# Minibinder variants against a Eurotiales EthD domain-containing protein

The target was an EthD domain-containing protein from Eurotiales.

Target sequence: MTERVLRLTVYHCFNPNKPEAEVHEFVTNDHAVKAAKIHQKHGLLGYTLYFAPQSAQKVLSDWKKVGGRNWELDTYDACVEFYFKDFAVMGAIAQDPDFHKLQEAEVPYLDASRPPRAHLGWVQGYIHDGQIINVDGNKSVFPSFTELSHIVFPGVSEGK

Starting binder sequence: SSSSSLLYFYSWLYIFLIIFIAASKDDEEVELYRSVYEKFKSLVESGKLKEAKKLKEGTYKVMFNTPPKEVKRALRELLR

A model of the two together, with the target as the first chain:
């Protein structure tokens, strides 16, 4: 049974006064290890980090110029992805004192002058480890946009 | 500059406030959440960090542990 998986994505910029390698070292060997254990305790389905190094962004910029492409290039350095079925999981994480300590510890590595950007939605996967998934014959197994986009938030009035 | 740094310490509360404001279809509830953010910002800027942390914790309880029909009353209590 294909159950809907939500993803919260939070984009960050690194502290411009720190080398990228130093920030990556901290995240990889300190922050993410501690964070993963907290997230597992609260039943998070997935926790991944995406890094966009300056060297790769230079390649994209050069491709844009050479190809005459009309692209908007993102300026965020990394994003974190939280995968869950129930938004309440994010509430349990947010209220964990150990998560608060992690938030305090990461501040020196981030650009305080740039607010984070966030996206919330659902995930539809079609290839995993080289294998087609969520396809039955010639049709996707996912339900309608209306059904998938109905997200329940605990502390929100339904409205009229 | 130091104002920007202090506000960053609480960026996760800001992320959740934006999500809940965008998700709510109740105009009064939206304005109450906005008022919580302004009170939080004021406490941080005034150096009242223990009070700011207490407001943040209370806001999370409203967001995640409060029945929907109690939310507006709970938010009004946080703002007093």
């Amino acid at each position: 049974m294909t159950e809907r998986v939500l993803r919260l994505t939070v984009y960050h910029c690194f502290n411009p006064n720190k080398p990228e390698a130093e920030v990556h070292e901290f995240v990889t060997n300190d922050h993410a290890v501690k964070a993963a254990k907290i997230h597992q305790k609260h039943g998070l389905l997935g926790y991944t980090l995406y890094f966009a190094p300056q060297s790769a962004q230079k390649v994209l910029s050069d491709w844009k110029k050479v190809g005459g492409r009309n692209w908007e290039l993102d300026t965020y350095d990394a994003c974190v992805e939280f995968y869950f079925k129930d938004f309440a999981v994010m509430g349990a994480i947010a209220q964990d004192p150990d998560f608060h300590k992690l938030q305090e510890a990461e501040v020196p590595y981030l650009d305080a002058s740039r607010p984070p950007r966030a996206h919330l939605g659902w995930v539809q996967g079609y290839i995993h480890d080289g294998q087609i998934i969520n396809v039955d014959g010639n049709k996707s197994v996912f339900p309608s946009f209306t059904e998938l986009s109905h997200i329940v938030f605990p502390g929100v009035s339904e409205g009229k | 500059s130091s104002s920007s740094s202090l506000l960053y310490f609480y960026s996760w509360l800001y992320i959740f406030l934006i999500i809940f404001i965008a998700a709510s279809k109740d105009d009064e509830e939206v304005e109450l959440y906005r008022s919580v953010y302004e009170k939080f910002k004021s406490l941080v800027e005034s150096g009242k960090l223990k009070e700011a942390k207490k407001l943040k914790e209370g806001t999370y309880k409203v967001m995640f542990n409060t029945p929907p029909k109690e939310v507006k009353r709970a938010l009004r209590e946080l703002l007093r």

All structures and binding outcomes here were predicted by computation, and none was measured.

## 1. Positions 23 and 29

Together, p.Ala23Lys and p.Glu29Asp were predicted to leave binding about the same. Lys23, in the binder's first helix, rested against target Phe153 as alanine had. The shorter Asp29, in the second helix, kept the hydrogen bonds to target Ser157 but lost glutamate's packing against Val156 and Ser157. The starting design remained the parent sequence.

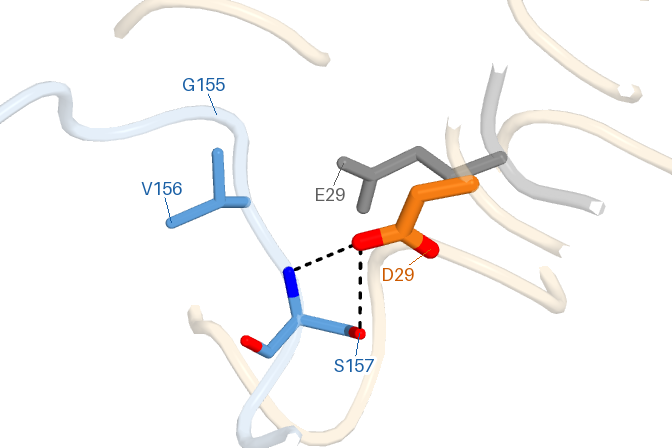
The p.Glu29Asp change near target Gly155, Val156 and Ser157, with the old side chain gray, the new one orange and target residues blue. The close-ups each come from a single predicted structure, whose polar contacts are dashed; the description keeps to bonds found in a majority of the models.

## 2. Position 8

The change p.Tyr8His was computed to be neutral. In the first helix, tyrosine had lain against target Val107 and Leu110, whereas histidine met Leu110 and Ala112. A smaller aromatic ring apparently served equally well here, but it was not adopted.

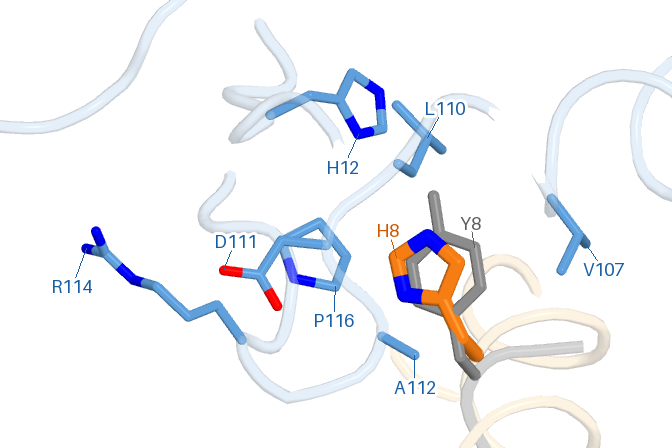
The p.Tyr8His change near target Val107, Leu110 and Ala112.

## 3. Positions 56, 65 and 68

Combining p.Lys56Ala, p.Asn65Asp and p.Pro68Ala was expected neither to help nor to hurt. The binder lost a faint contact from Lys56 to target His100, and hydrogen bonds from Asn65 to Gln95 and from the Pro68 backbone to Ser157. These contacts may have mattered little, or new packing by binder Trp12 and Phe64 may have compensated. The parent sequence stood.

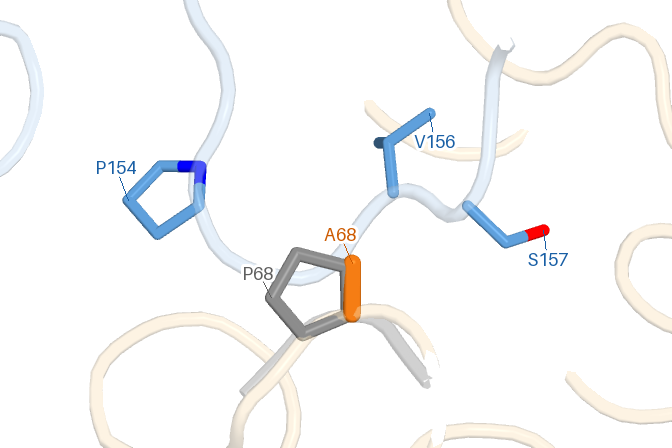
The p.Pro68Ala change near target Pro154, Val156 and Ser157.

## 4. Positions 63, 64 and 68

The variant with p.Met63Ile, p.Phe64Tyr and p.Pro68Trp was strongly disfavored by the calculation and discarded. It could not be placed reliably on the target. In the parent sequence's third helix, Met63 had made a backbone hydrogen bond with target Gly155, and Phe64 had lain against Phe87 and Gly91. An added hydroxyl might suit that nonpolar surface poorly, though no change was isolated.

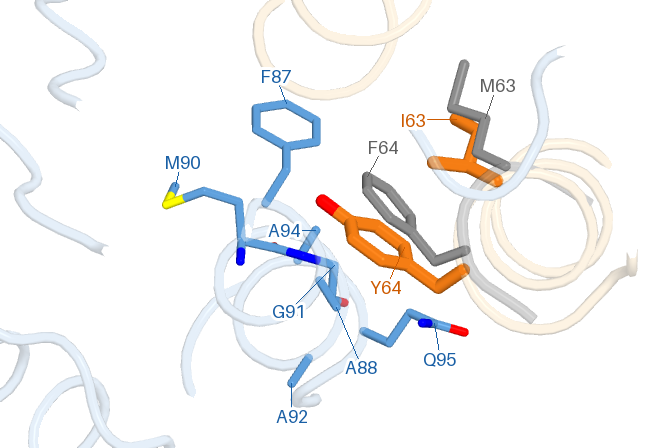
The p.Phe64Tyr and p.Met63Ile changes, laid onto the parent sequence's pose near target Phe87 and Gly91.

## 5. Positions 8, 24 and 62

Introducing p.Tyr8Asp, p.Ser24Pro and p.Val62Leu was predicted to weaken binding greatly, and the variant was dropped. No dependable binding pose emerged. Aspartate replaced the ring beside target Val107 and Leu110 with a charge, a plausible mismatch. Binder Ser24 and Val62 had only grazed the target, but their replacements could have disturbed the fold.

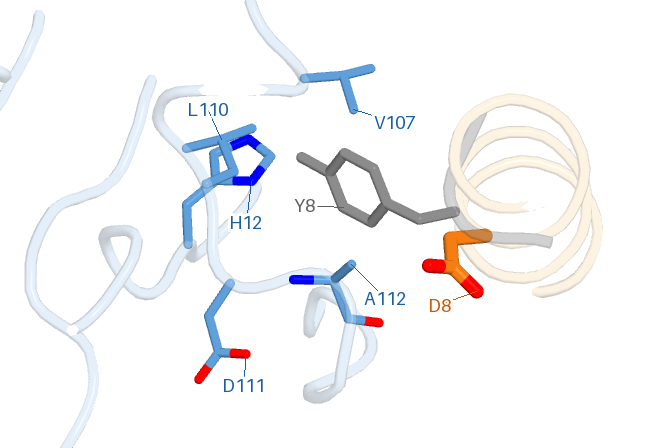
The p.Tyr8Asp change, laid onto the parent sequence's pose near target Val107 and Leu110.

## 6. Positions 29 and 68

The pair p.Glu29Gln and p.Pro68Glu was predicted to strengthen binding. Glu68, in the fourth helix, lay along target Val156 and Ser157 and hydrogen-bonded to the serine's side chain and backbone. Gln29 kept only its bond to that backbone, which binder Lys25 now also engaged. Moving the acid probably suited this loop, though neither change was tested alone. This became the parent sequence.

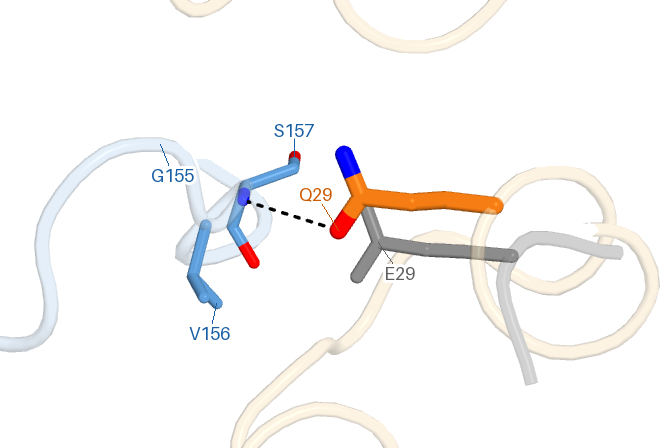
The p.Glu29Gln change near target Gly155, Val156 and Ser157.

## 7. Positions 10, 63 and 68

The set p.Tyr10Gly, p.Met63Asn and p.Glu68Asp was computed to be highly unfavorable and was rejected. Asp68 only skimmed the target loop, perhaps lacking glutamate's reach, and binder Lys25 and Gln29 also lost their hydrogen bonds to Ser157. Position 63 stayed peripheral. Position 10 had no lasting contact either way, but glycine may have loosened the first helix.

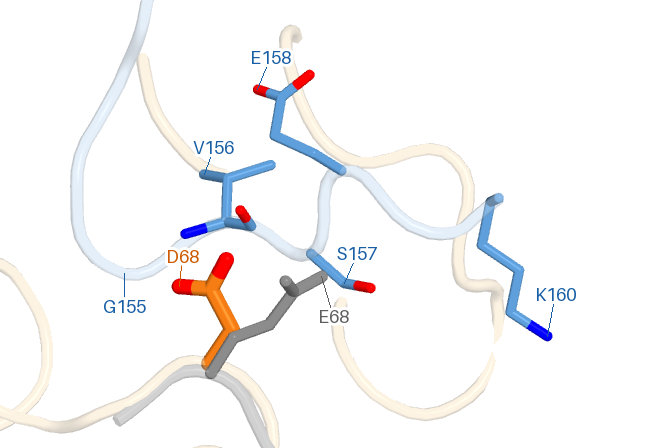
The p.Glu68Asp change near target Gly155, Val156 and Ser157.

## 8. Positions 5, 64 and 68

Jointly, p.Ser5Ile, p.Phe64Ser and p.Glu68Leu were expected to hurt binding severely, so the parent sequence stayed. The variant's placement was uncertain. Binder Ser5 had made no regular contact, but Phe64 had covered target Phe87, Ala88, Gly91 and Pro154. Serine could hardly fill that space, and leucine could not reproduce Glu68's side-chain hydrogen bonds. Either loss might have contributed.

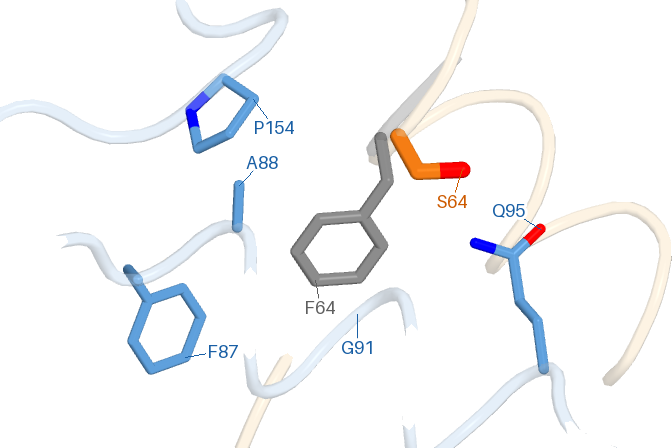
The p.Phe64Ser change, laid onto the parent sequence's pose near target Phe87, Ala88, Gly91 and Pro154.

## 9. Positions 12 and 68

With p.Trp12Gln and p.Glu68Leu, binding was predicted to diminish sharply. The first helix's Trp12 had occupied a hydrophobic pocket lined by target Phe82, Met90, Ile93, Ala94 and Phe99. Glutamine traded that packing for a hydrogen bond to Gln103. Leu68 still touched target Val156, but the bonds from binder positions 25, 29 and 68 to Ser157 disappeared. Both sites probably suffered, and neither change was kept.

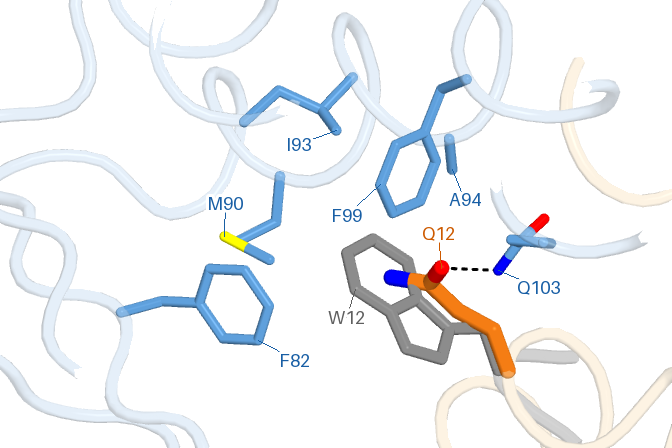
The p.Trp12Gln change near target Phe82, Met90, Phe99 and Gln103.

## 10. Position 9

On its own, p.Phe9Leu was predicted to boost binding. Phenylalanine had found no stable contact, whereas leucine settled against a target helix at His100, Gln103, Glu104 and Val107. Neighboring binder Tyr8 gained packing and a hydrogen bond with target His12. The smaller, branched side chain probably let the first helix seat more closely. The change entered the parent sequence.

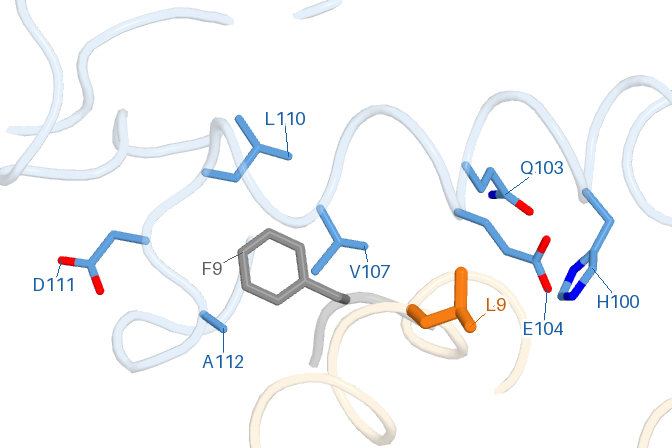
The p.Phe9Leu change near target His100, Gln103, Glu104 and Val107.

## 11. Positions 8 and 60

The calculation disfavored p.Tyr8Met with p.Tyr60Phe. Met8 retained target Leu110 and Ala112 but lost Pro115, Pro116 and His12, including the hydrogen bond. Phe60, in the third helix, met target Ala94 and Gln95 just as tyrosine had. The missing polar aromatic ring at position 8 was therefore the likelier cause. Both changes were set aside.

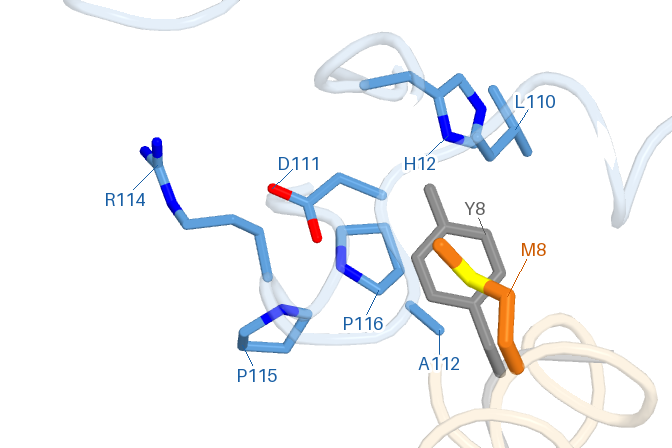
The p.Tyr8Met change near target His12, Leu110, Ala112 and Pro116.

## 12. Positions 9 and 16

Pairing p.Leu9Tyr with p.Phe16Ile was computed to be very unfavorable. Of leucine's target partners, Tyr9 kept only Val107. Further along the helix, Phe16 had pressed against target Phe87, Met90 and Ala94, while isoleucine merely brushed Phe87 and Ala94. The variant seemed too bulky at one site and too small at the other, and was not retained.

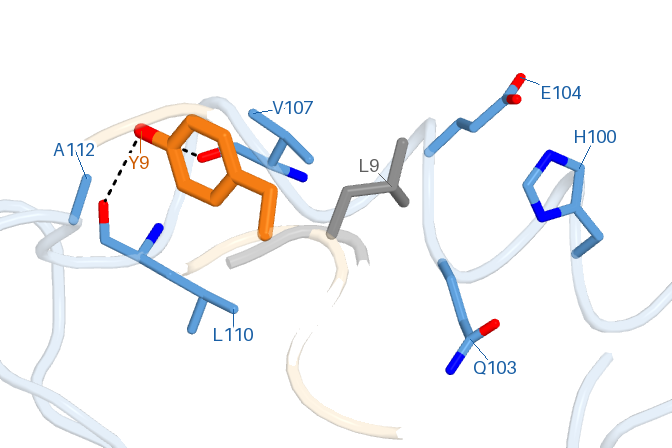
The p.Leu9Tyr change near target His100, Gln103, Glu104 and Val107.

## 13. Positions 5 and 9

The changes p.Ser5Phe and p.Leu9Tyr were expected to hurt binding. Phe5 lost serine's light contact with target Val107 and Ala112, and Tyr9 only grazed Glu104. Binder Tyr8 also lost packing against target His12, Pro115 and Pro116. This again suggested that a ring fitted position 9 poorly. The parent sequence was unchanged.

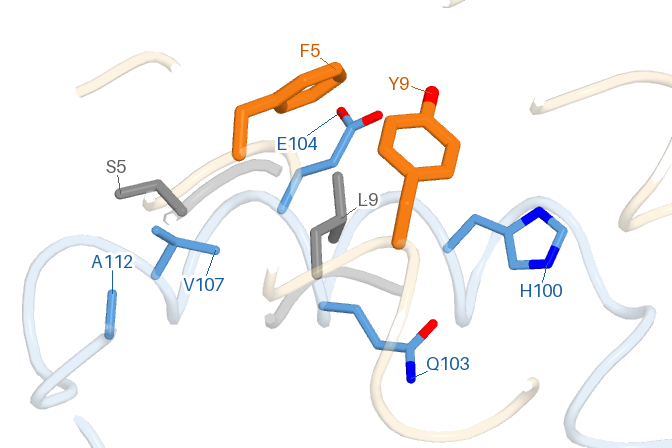
The p.Leu9Tyr and p.Ser5Phe changes near target Glu104, Val107 and Ala112.

## 14. Positions 5 and 14

A variant carrying p.Ser5Glu and p.Tyr14Phe was favored by the calculation and became the parent sequence. Glu5 lay firmly against target Val107 and Ala112, probably through its methylene groups. Binder Ser4 also reached Ala112, and Trp12 shifted toward target Leu8 and Val10. Position 14 had no persistent target contact before or after, though an indirect contribution remained possible.

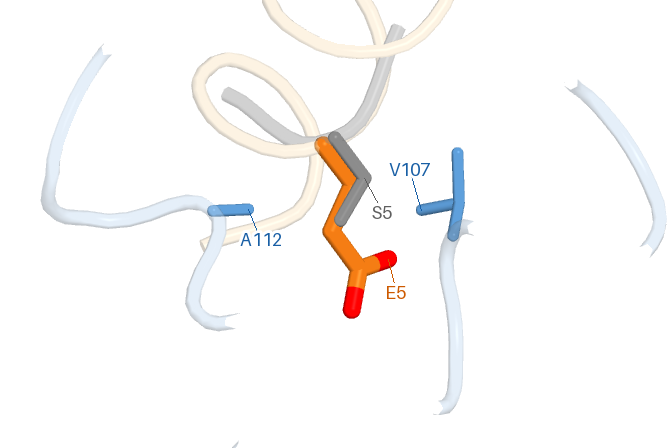
The p.Ser5Glu change near target Val107 and Ala112.

## 15. Positions 3, 12 and 60

Together, p.Ser3Ile, p.Trp12Tyr and p.Tyr60Leu were predicted to strengthen binding, and all were carried forward. Tyr12 stayed in the pocket against target Val10, Phe82 and Phe99, giving up Leu8, Met90 and Gln103. Leu60 preserved contact with target Ala94 and Gln95, and position 3 stayed outside the interface. Binder Leu9 gained a backbone hydrogen bond to target Gln103, but the contacts did not clearly explain the improvement.

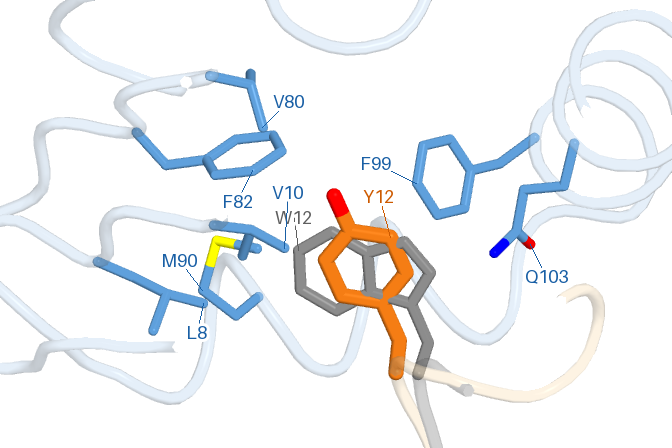
The p.Trp12Tyr change near target Val10, Phe82 and Phe99.

## 16. Positions 5 and 20

Binding was predicted to diminish with p.Glu5Leu and p.Phe20Trp, so neither was kept. Leu5 matched glutamate's contacts. Trp20 stayed against target Phe87, Phe153 and Val156 and added a hydrogen bond to the Pro154 backbone. However, binder Ile19 lost target Leu120, and Gln29 lost packing against Val156 and Ser157. The larger ring may have displaced its neighbors.

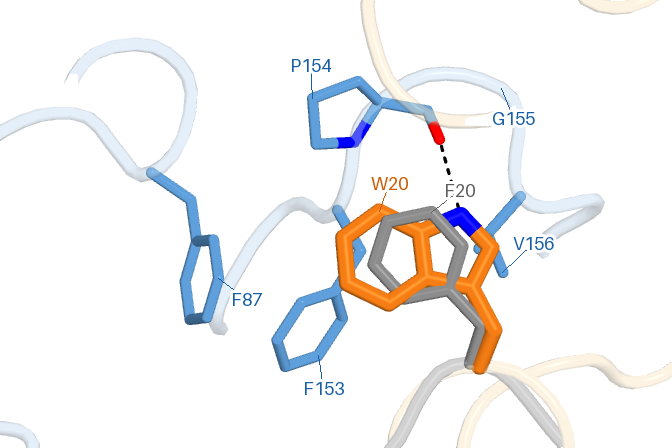
The p.Phe20Trp change near target Phe87, Phe153, Pro154 and Val156.

## 17. Position 11

The single change p.Ser11Arg was computed to be roughly neutral and was not adopted. Arginine kept serine's contact with target Pro116, reached His12 and formed a salt bridge with Glu106. Meanwhile, binder Glu5 lost target Ala112 and Tyr8 lost Pro115, possibly offsetting the gain.

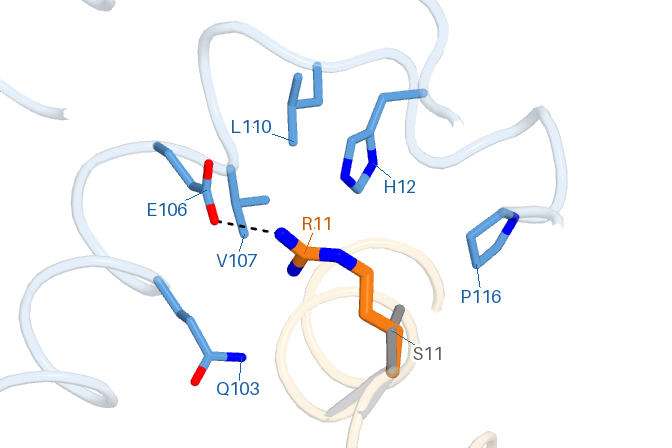
The p.Ser11Arg change near target His12, Glu106 and Pro116.

## What the predictions favor

Variant 15 was the best design, with a confidently modelled interface and far stronger predicted binding than the start. It carried p.Ser3Ile, p.Ser5Glu, p.Phe9Leu, p.Trp12Tyr, p.Tyr14Phe, p.Glu29Gln, p.Tyr60Leu and p.Pro68Glu.

Final binder sequence: SSISELLYLYSYLFIFLIIFIAASKDDEQVELYRSVYEKFKSLVESGKLKEAKKLKEGTLKVMFNTPEKEVKRALRELLR

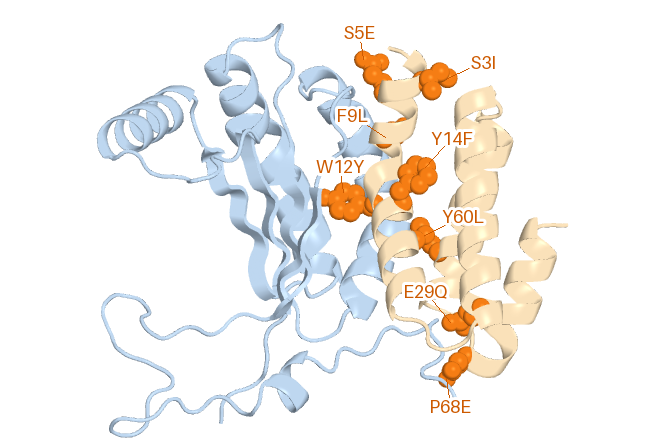
The final complex, with the target pale blue, the binder pale orange and side chains differing from the start as orange spheres.

The predictions favored a largely hydrophobic first helix in the binder, with Glu5 beside target Val107, a polar aromatic at position 8 near His12, and leucine at 9 against the His100–Val107 stretch. They favored an aromatic at 12 in the target's Phe82/Phe99 pocket, and phenylalanines at 16, 20 and 64 around its Phe87. Binder Ile15 and Ile19 covered the target's strands, while position 60 tolerated leucine beside Ala94. At the target's Gly155–Ser157 loop, hydrogen bonds from Gln29 and Glu68 were favored.

Disfavored variants put rings at binder position 9, removed them from 8, 12, 16 or 64, enlarged 20 or 64, or shortened Glu68 or made it nonpolar. Those changes all came in combinations, so individual blame remained an inference. Only p.Phe9Leu improved predicted binding in isolation.